# Redesigning a nanobody against ribosomal protein bS6

The target is small ribosomal subunit protein bS6 from a Deltaproteobacteria bacterium.

Target sequence: MRDYESMVLISPDLNPEEAKGVIEDLKRMITSAGGEVVRVEEWGLRDLAYPIKKKTKAYYFLLYFRAKAGFTAEYERNLELREDVLRYLTLRLEDGIPPAKGEEKACSTSTG

Starting nanobody, numbered sequentially along the chain: QVQLVEYGGGSVQAGGYLRLSCVASGSTSGIYIMGWYRQAPGKERELVASITRSGSAKYADSVKGRFTISRDNAKNTVYLQMNSLKPEDTAVYYCAADDFSASGVQYWGQGTQVTVSS

This is the structural model for those sequences.
Amino acid sequence: MRDYESMVLISPDLNPEEAKGVIEDLKRMITSAGGEVVRVEEWGLRDLAYPIKKKTKAYYFLLYFRAKAGFTAEYERNLELREDVLRYLTLRLEDGIPPAKGEEKACSTSTG
Amino acid sequence: QVQLVEYGGGSVQAGGYLRLSCVASGSTSGIYIMGWYRQAPGKERELVASITRSGSAKYADSVKGRFTISRDNAKNTVYLQMNSLKPEDTAVYYCAADDFSASGVQYWGQGTQVTVSS
């Protein structure tokens, strides 16, 4: 099992419940593959510095999850096929998933 | 719109240290990655260090072990601790921010001069 973060930008054409529904589909994909969703940070509907597919806003979701090596290829393939996903990035976290907001500790970076 | 302001530049002797800070203001809640770039006279601007919202950091090979990037998300501030400074670290240092709406950096600071004398 490896730790990941995934930033997902969702079309502003969806309402908040629909946007959360997309995220619930992703969570189900992760758990069905034997992974674990540790946390989802919802940043809300935000203006974009540059338009994506002519949209000037997007819902920002930051997912933290654990999954087997190789799962992220399947995960991102599914994101690529979704019309309601504007942009995504998945990064492996070599030093673990950070604690929830409110308790910030030096973790994997050279800050400490 | 995001504005970035750098602090902490200056002149120092080789082997010394400086700490840079950069405060972001404006629509800062969508900033995903922050970092530092530098540009020496006659050279291209190059990445020095970057840090994600989660604290995952990357460094240029030339600064590994000497520079440390850190970030305070609550204050929208990124720091660069620069130790064991060398004359080749002399450059204008730029704060950068990335809201993930495109490849590369979407916001730049105006830069702060760092000069390292022999």

All structures and binding outcomes described here come from computation, and none has been measured.

1. The first changes are Ile31→Leu/Arg53→Tyr. In the starting nanobody, Ile31 of CDR1 grazes the target's Trp43, and Arg53 of CDR2 rests against it. The design is expected to be a stronger binder and becomes the parent. Leu31 makes no lasting contact, while Tyr53 lies against both Trp43 and Leu62 of the target. An aromatic ring probably suits this nonpolar patch better than a charged side chain, although the two changes are not tested separately.

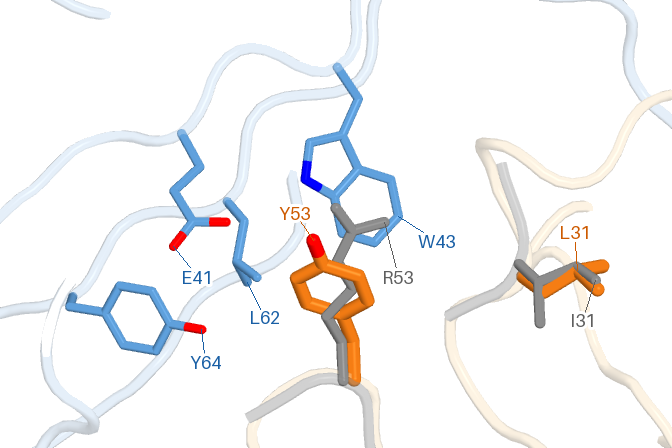
Arg53→Tyr and Ile31→Leu near the target's Trp43 and Leu62, with old side chains in gray, new ones in orange and target residues in blue. Dashes in these pictures mark polar contacts in a single prediction; the text counts only contacts that most of the models share.

2. Leu31→Ile/Tyr53→Arg/Val105→Ile restores two starting residues and alters CDR3. Of the three outgoing residues, only Tyr53 holds the target, at Trp43 and Leu62. The combination is predicted to be very harmful. The nanobody shifts, Arg53 reaches Trp43 alone, Ile31 brushes it, and Ile105 stays clear of the target. Losing the ring's contact with Leu62 is a plausible cause.

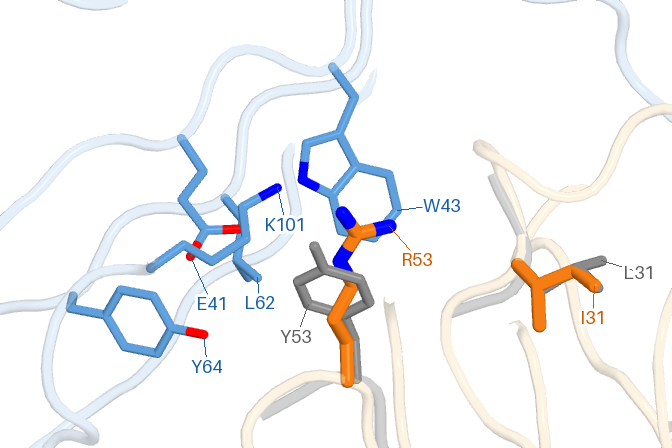
Tyr53→Arg and Leu31→Ile, shown with the target's Glu41, Trp43, Leu62 and Tyr64.

3. Ser27→Ile/Tyr53→Thr/Gln106→His changes all three CDRs. The parent's Ser27 has no steady partner, Tyr53 covers the target's Trp43 and Leu62, and Gln106 touches its Ala49. A weaker binder is expected. Neither Ile27 nor Thr53 engages the target, and His106 meets Tyr50 instead. In a shifted pose, the binder's Tyr32 takes over Trp43 and Leu62, but its Asp99 and Ser101 lose their hydrogen bonds to the backbone of target Ala49 and Tyr50. Threonine may be too short to replace the ring.

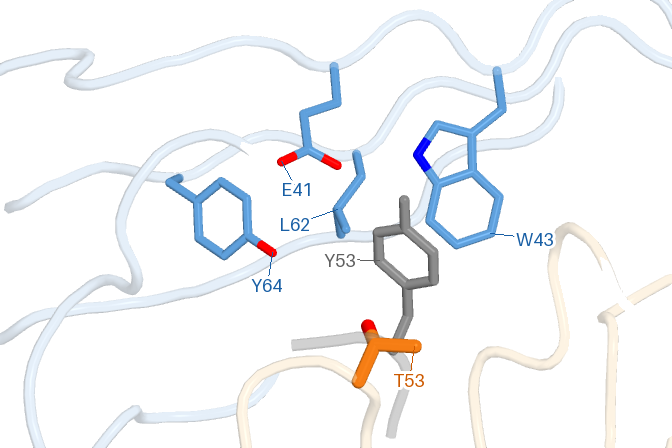
Tyr53→Thr beside the target's Trp43 and Leu62.

4. Next comes Thr52→Leu/Ala102→Pro. Thr52 in CDR2 lightly touches the target's Glu5 and Leu91, and Ala102 in CDR3 sits against its Tyr50. The design is expected to be a much weaker binder. No reliable binding arrangement emerges, so the new contacts are unknown. Leucine could crowd the charged Glu5, or proline could distort CDR3.

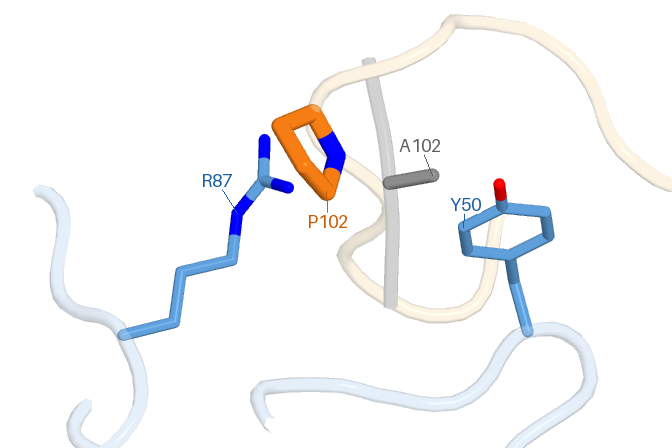
Ala102→Pro, overlaid on the parent's pose near the target's Tyr50 and Arg87.

5. In Gly30→Met/Leu31→Ile/Val105→Pro, only Gly30 starts within reach of the target, skimming Trp43, Arg46 and Tyr60. These changes are predicted to be helpful, and the design becomes the parent. Met30 settles against Trp43 and Arg46, while Ile31 and Pro105 make no steady contact. Elsewhere, the binder's Thr52 gains a hydrogen bond to target Glu5, Tyr32 meets Trp43, and Ser101 meets Ile52. The gain could come from the added packing or from proline stiffening CDR3, and this design cannot tell them apart.

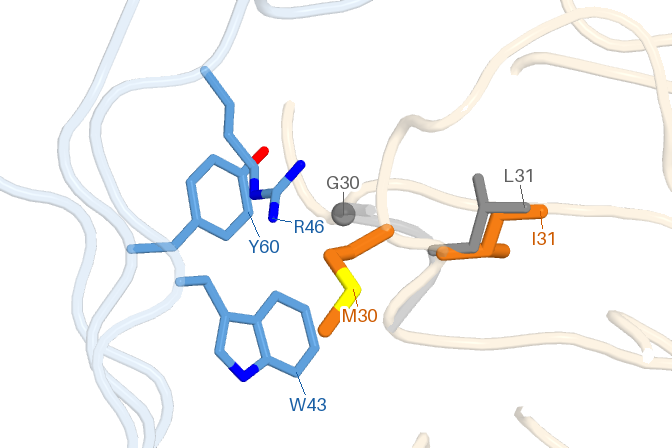
Gly30→Met and Leu31→Ile near the target's Trp43, Arg46 and Tyr60.

6. Ser29→Gly/Phe100→Ser shrinks two side chains. Ser29 only brushes the target's Arg46. Phe100, in CDR3, nestles among its Met7, Leu9, Arg87, Tyr88 and Leu89, and bonds through its backbone to Arg87. The pair is predicted to be very harmful. Gly29 still brushes Arg46, but Ser100 merely grazes Tyr60 and Arg87. The pose moves, and the binder's Ser101 lets go of target Leu48 and Tyr50. Emptying a largely hydrophobic pocket is the likeliest explanation.

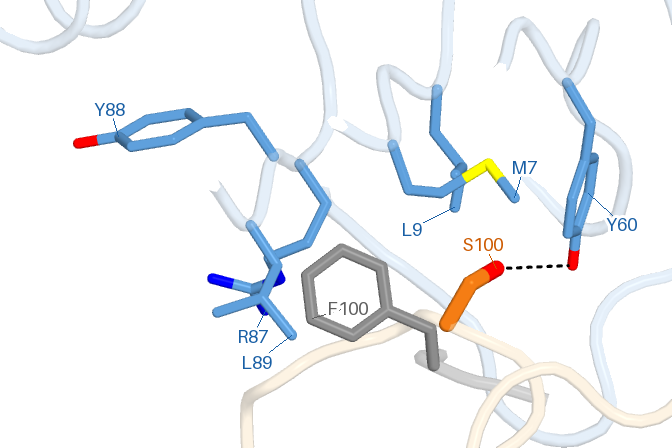
Phe100→Ser among the target's Met7, Leu9, Arg87, Tyr88 and Leu89.

7. Ser29→Asp/Ser101→Met replaces the serine near target Arg46 and one in CDR3. Ser101 fits against the target's loop residues Leu48, Tyr50 and Ile52, and hydrogen-bonds to the Tyr50 backbone. The result is expected to be a far weaker binder. Asp29 finds no partner despite its negative charge. Met101 touches Leu48 and Ala49 but has no hydroxyl for the hydrogen bond, and the binder's Asp99 loses its hold on Ala49. This loop appears to need a small polar neighbor.

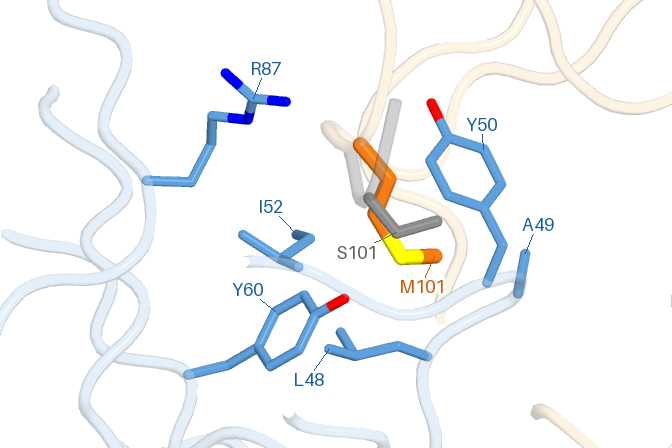
Ser101→Met at the target loop containing Leu48, Ala49, Tyr50 and Ile52.

8. Ser101→Tyr/Ser103→Gln enlarges two CDR3 residues. Ser101 is bonded to the target's Tyr50 backbone, whereas Ser103 has only slight contact with its Arg87. The changes are predicted to be severely harmful. Tyr101 leaves the loop for target Leu89, and Gln103 just reaches Tyr50. The binder's Phe100 and Ala102 both lose backbone hydrogen bonds to Arg87. Tyrosine keeps a hydroxyl, but its ring is probably too large for the serine's place.

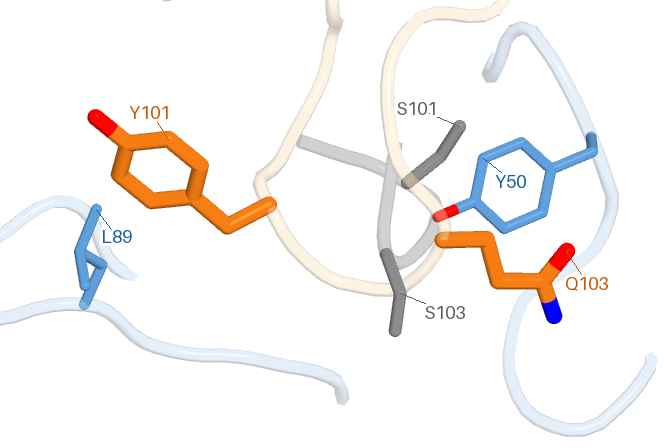
Ser101→Tyr and Ser103→Gln near the target's Tyr50 and Leu89, with the parent overlaid on the new pose.

9. Tyr32→Val/Ser54→Ile/Ser101→Ile puts a branched nonpolar residue in each CDR. Tyr32 and Ser54 both hydrogen-bond to the target's Glu5, with Tyr32 also touching Met7 and Trp43, and Ser54 touching Tyr64. Ser101 bonds to the target's Tyr50 backbone. A much weaker binder is expected, and its position on the target is uncertain. Removing these hydroxyls plausibly leaves polar target groups unsatisfied, but no single change can be blamed.

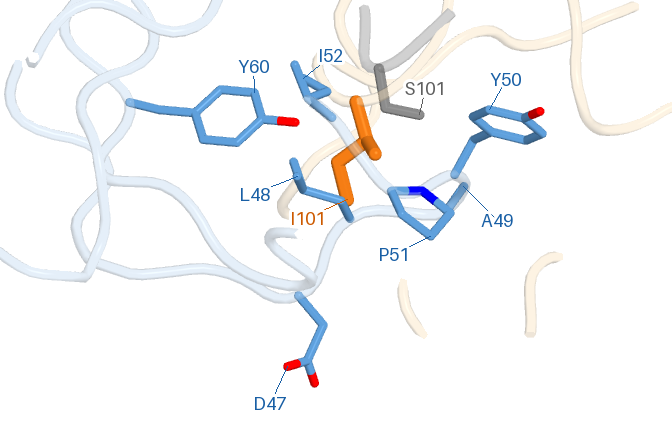
Ser101→Ile, overlaid on the parent's pose beside the target's Leu48, Tyr50 and Ile52.

10. Ser101→Gly/Ala102→Pro/Gln106→Glu stays within CDR3. Ser101 holds the target's Leu48–Ile52 loop, Ala102 touches Tyr50 and bonds through its backbone to Arg87, and Gln106 touches Ala49. The set is predicted to be very harmful. Gly101 only skims Arg87, and Pro102 keeps Tyr50 but loses the hydrogen bond, while Glu106 meets Ala49 and Tyr50. The binder's Asp99 also loses its backbone bond to target Tyr60. Smallness alone seems insufficient at 101, though proline, which lacks a backbone NH, may share the blame.

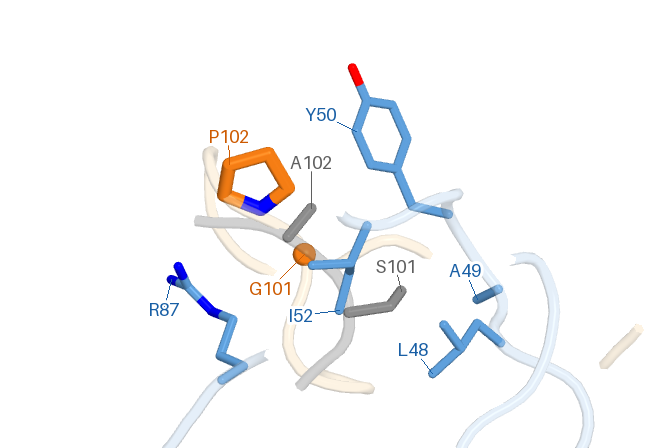
Ser101→Gly and Ala102→Pro, shown with the target's Leu48, Tyr50, Ile52 and Arg87.

11. Ser29→Gln/Met30→Ser alters neighbors in CDR1, where Ser29 grazes the target's Arg46 and Met30 lies against Trp43 and Arg46. The changes are predicted to be harmless but bring no clear gain, so the parent stays. Gln29 lightly touches Trp43 and Arg46, and Ser30 meets Arg46 and Tyr60. This part of the interface seems tolerant, and methionine's bulk may matter little.

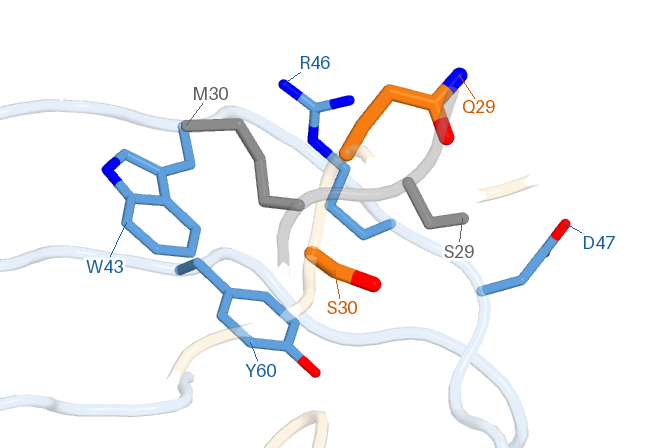
Met30→Ser and Ser29→Gln near the target's Trp43, Arg46 and Tyr60.

12. Met30→Gly/Ala57→Thr removes the side chain lying on target Trp43 and Arg46, and changes a CDR2 residue with no steady contact. The design is expected to bind about as well as the parent, which is kept. Gly30 only skims Trp43, Arg46 and Tyr60, and Thr57 remains out of contact. Methionine therefore looks dispensable. The gain in design 5 more likely came from position 31 or 105, for reasons their direct contacts do not reveal.

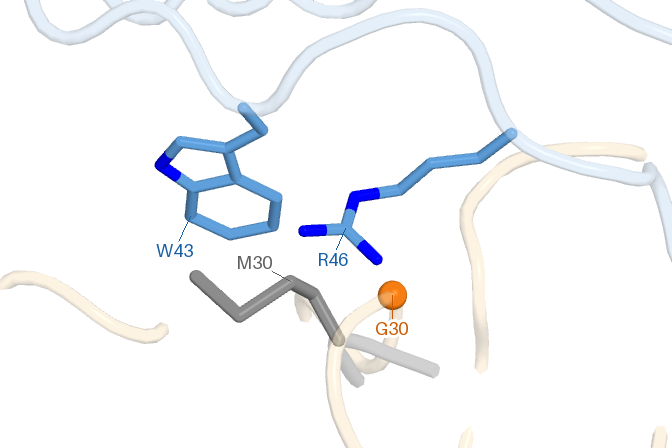
Met30→Gly beside the target's Trp43 and Arg46.

13. Tyr32→Leu/Phe100→Glu replaces two aromatic residues. Tyr32 bonds to the target's Glu5 and touches Met7 and Trp43, while Phe100 fills the pocket around Met7, Leu9 and Leu89. This is expected to be a far weaker binder, with no dependable pose. Leucine cannot supply tyrosine's hydrogen bond, and burying glutamate among nonpolar side chains would be costly. Either effect could account for the loss.

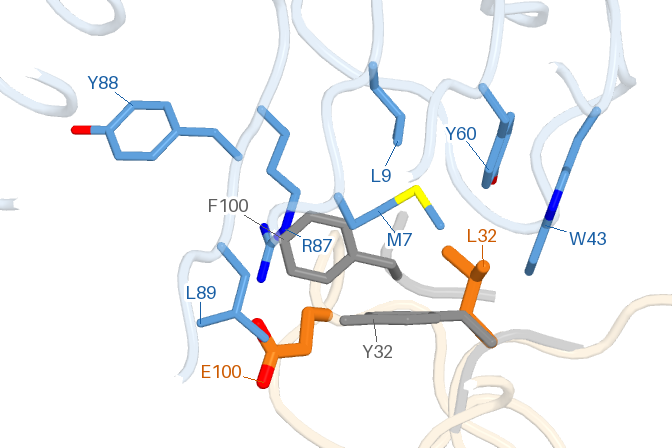
Phe100→Glu and Tyr32→Leu, overlaid on the parent's pose near the target's Met7, Leu9, Trp43 and Leu89.

14. Phe100→Trp/Ser101→Tyr adds bulk where Phe100 occupies the target's pocket and Ser101 bonds to its Tyr50 backbone. The pair is predicted to be very harmful, and no convincing complex forms. Tryptophan may overfill the pocket. However, Tyr101 also accompanied a large predicted loss in design 8, so tryptophan cannot be judged on its own.

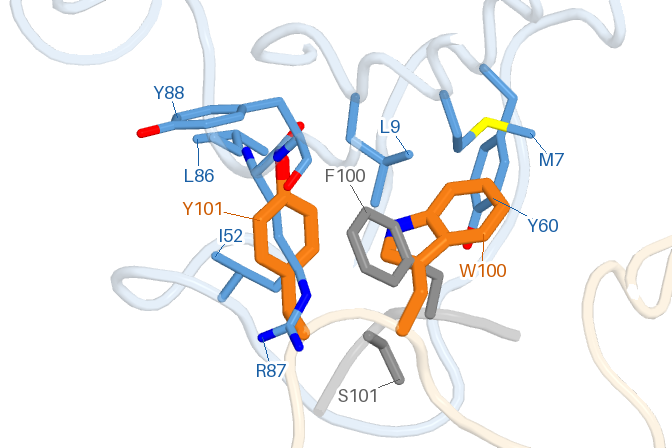
Phe100→Trp and Ser101→Tyr, overlaid on the parent's pose near the target's Met7, Leu9, Ile52 and Arg87.

15. Met30→Gly/Ser54→Gly removes two side chains. Met30 rests on the target's Trp43 and Arg46, and Ser54 bonds to its Glu5 and touches Tyr64. A stronger binder is expected, and this design becomes the parent. Gly30 makes only light contact, while Gly54 bonds to Glu5 through its backbone. The binder's Tyr53 regains target Leu62, and Ser56 meets Leu91. Since Gly30 made little difference in design 12, Gly54 is the likelier cause, perhaps by letting CDR2 sit closer.

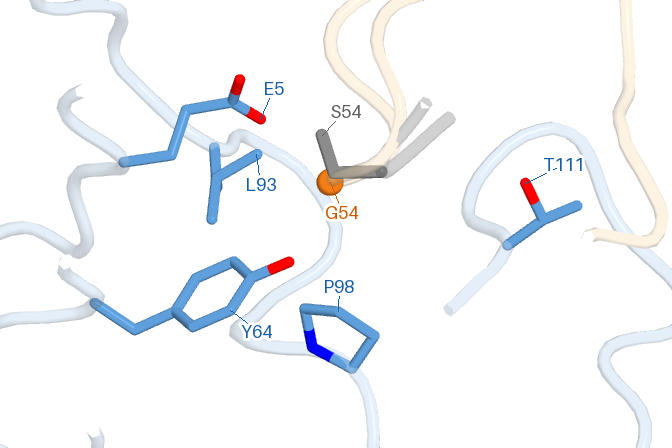
Ser54→Gly near the target's Glu5, Tyr64 and Pro98.

16. Ser29→Trp/Gly54→Tyr introduces two large rings. In the parent, Ser29 hydrogen-bonds to the target's Arg46, and the Gly54 backbone to its Glu5. The design is expected to be a much weaker binder. Trp29 lies against Arg46 and bonds to it through the backbone, while Tyr54 bonds to Glu41 and touches Leu62, Tyr64 and Pro98. Yet the pose shifts, Glu5 loses its bonds from binder positions 52 and 54, and Tyr53 and Ser56 lose Leu62 and Leu91. The new contacts apparently do not repay the displacement of CDR2.

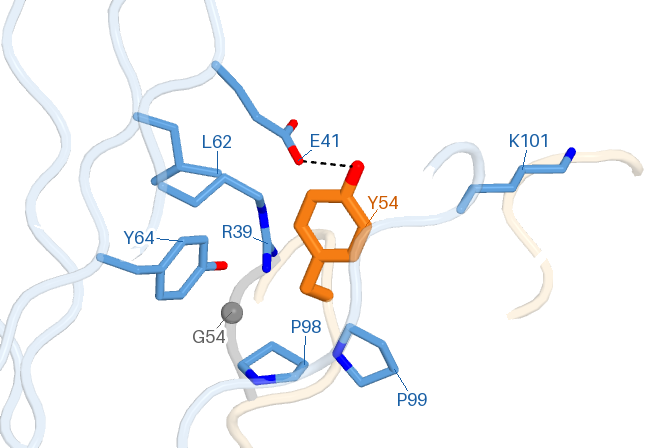
Gly54→Tyr among the target's Glu41, Leu62, Tyr64 and Pro98.

17. Tyr53→Ile/Asp99→Gln alters CDR2 and CDR3. Tyr53 covers the target's Trp43 and Leu62. Asp99 bonds to the backbone of target Ala49 and, through its own backbone, to Tyr60. The changes are predicted to be severely harmful, leaving the pose unresolved. Isoleucine lacks the flat ring, and the longer, neutral glutamine may not reproduce aspartate's hydrogen bond, but their effects cannot be separated.

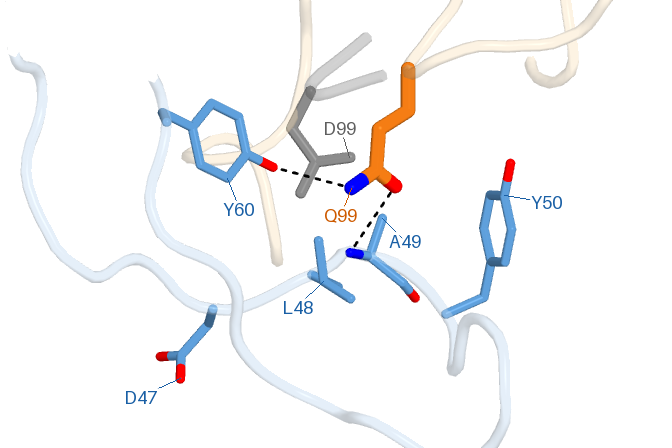
Asp99→Gln, overlaid on the parent's pose near the target's Leu48, Ala49 and Tyr60.

Design 15 is the best overall. It differs from the start by Arg53→Tyr/Ser54→Gly/Val105→Pro and is expected to be a much stronger binder, with a confidently modelled interface.

Final nanobody: QVQLVEYGGGSVQAGGYLRLSCVASGSTSGIYIMGWYRQAPGKERELVASITYGGSAKYADSVKGRFTISRDNAKNTVYLQMNSLKPEDTAVYYCAADDFSASGPQYWGQGTQVTVSS

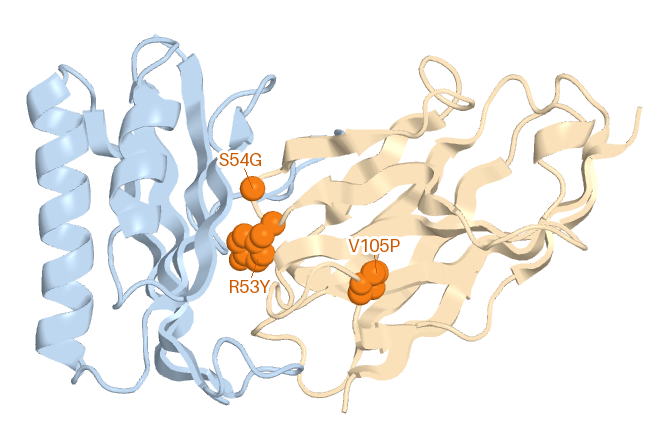
The final complex, with the target in pale blue, the binder in pale orange and the side chains that differ from the start as orange spheres.

The predictions favor a binder that keeps its CDR3 core. Phe100 fills the hydrophobic pocket formed by the target's Met7, Leu9, Arg87, Tyr88 and Leu89. On either side, the short polar Asp99 and Ser101 bond to the backbone of target Ala49 and Tyr50, while Ala102 bonds to Arg87. On the target's strands, the predictions favor an aromatic Tyr53 over Trp43 and Leu62, with hydrogen bonds to Glu5 from the binder's Tyr32, Thr52 and Gly54 backbone. Binder position 30 appears tolerant, and Pro105 is retained without a direct contact.

The predictions argue against polar or charged replacements for Phe100, replacing Ser101 with either a larger residue or glycine, proline at 102, bulk at 52 or 54, and loss of the rings at 32 and 53. Because every design combines changes, these preferences are inferences. Together they favor close fit and intact hydrogen bonds over extra contact from larger side chains.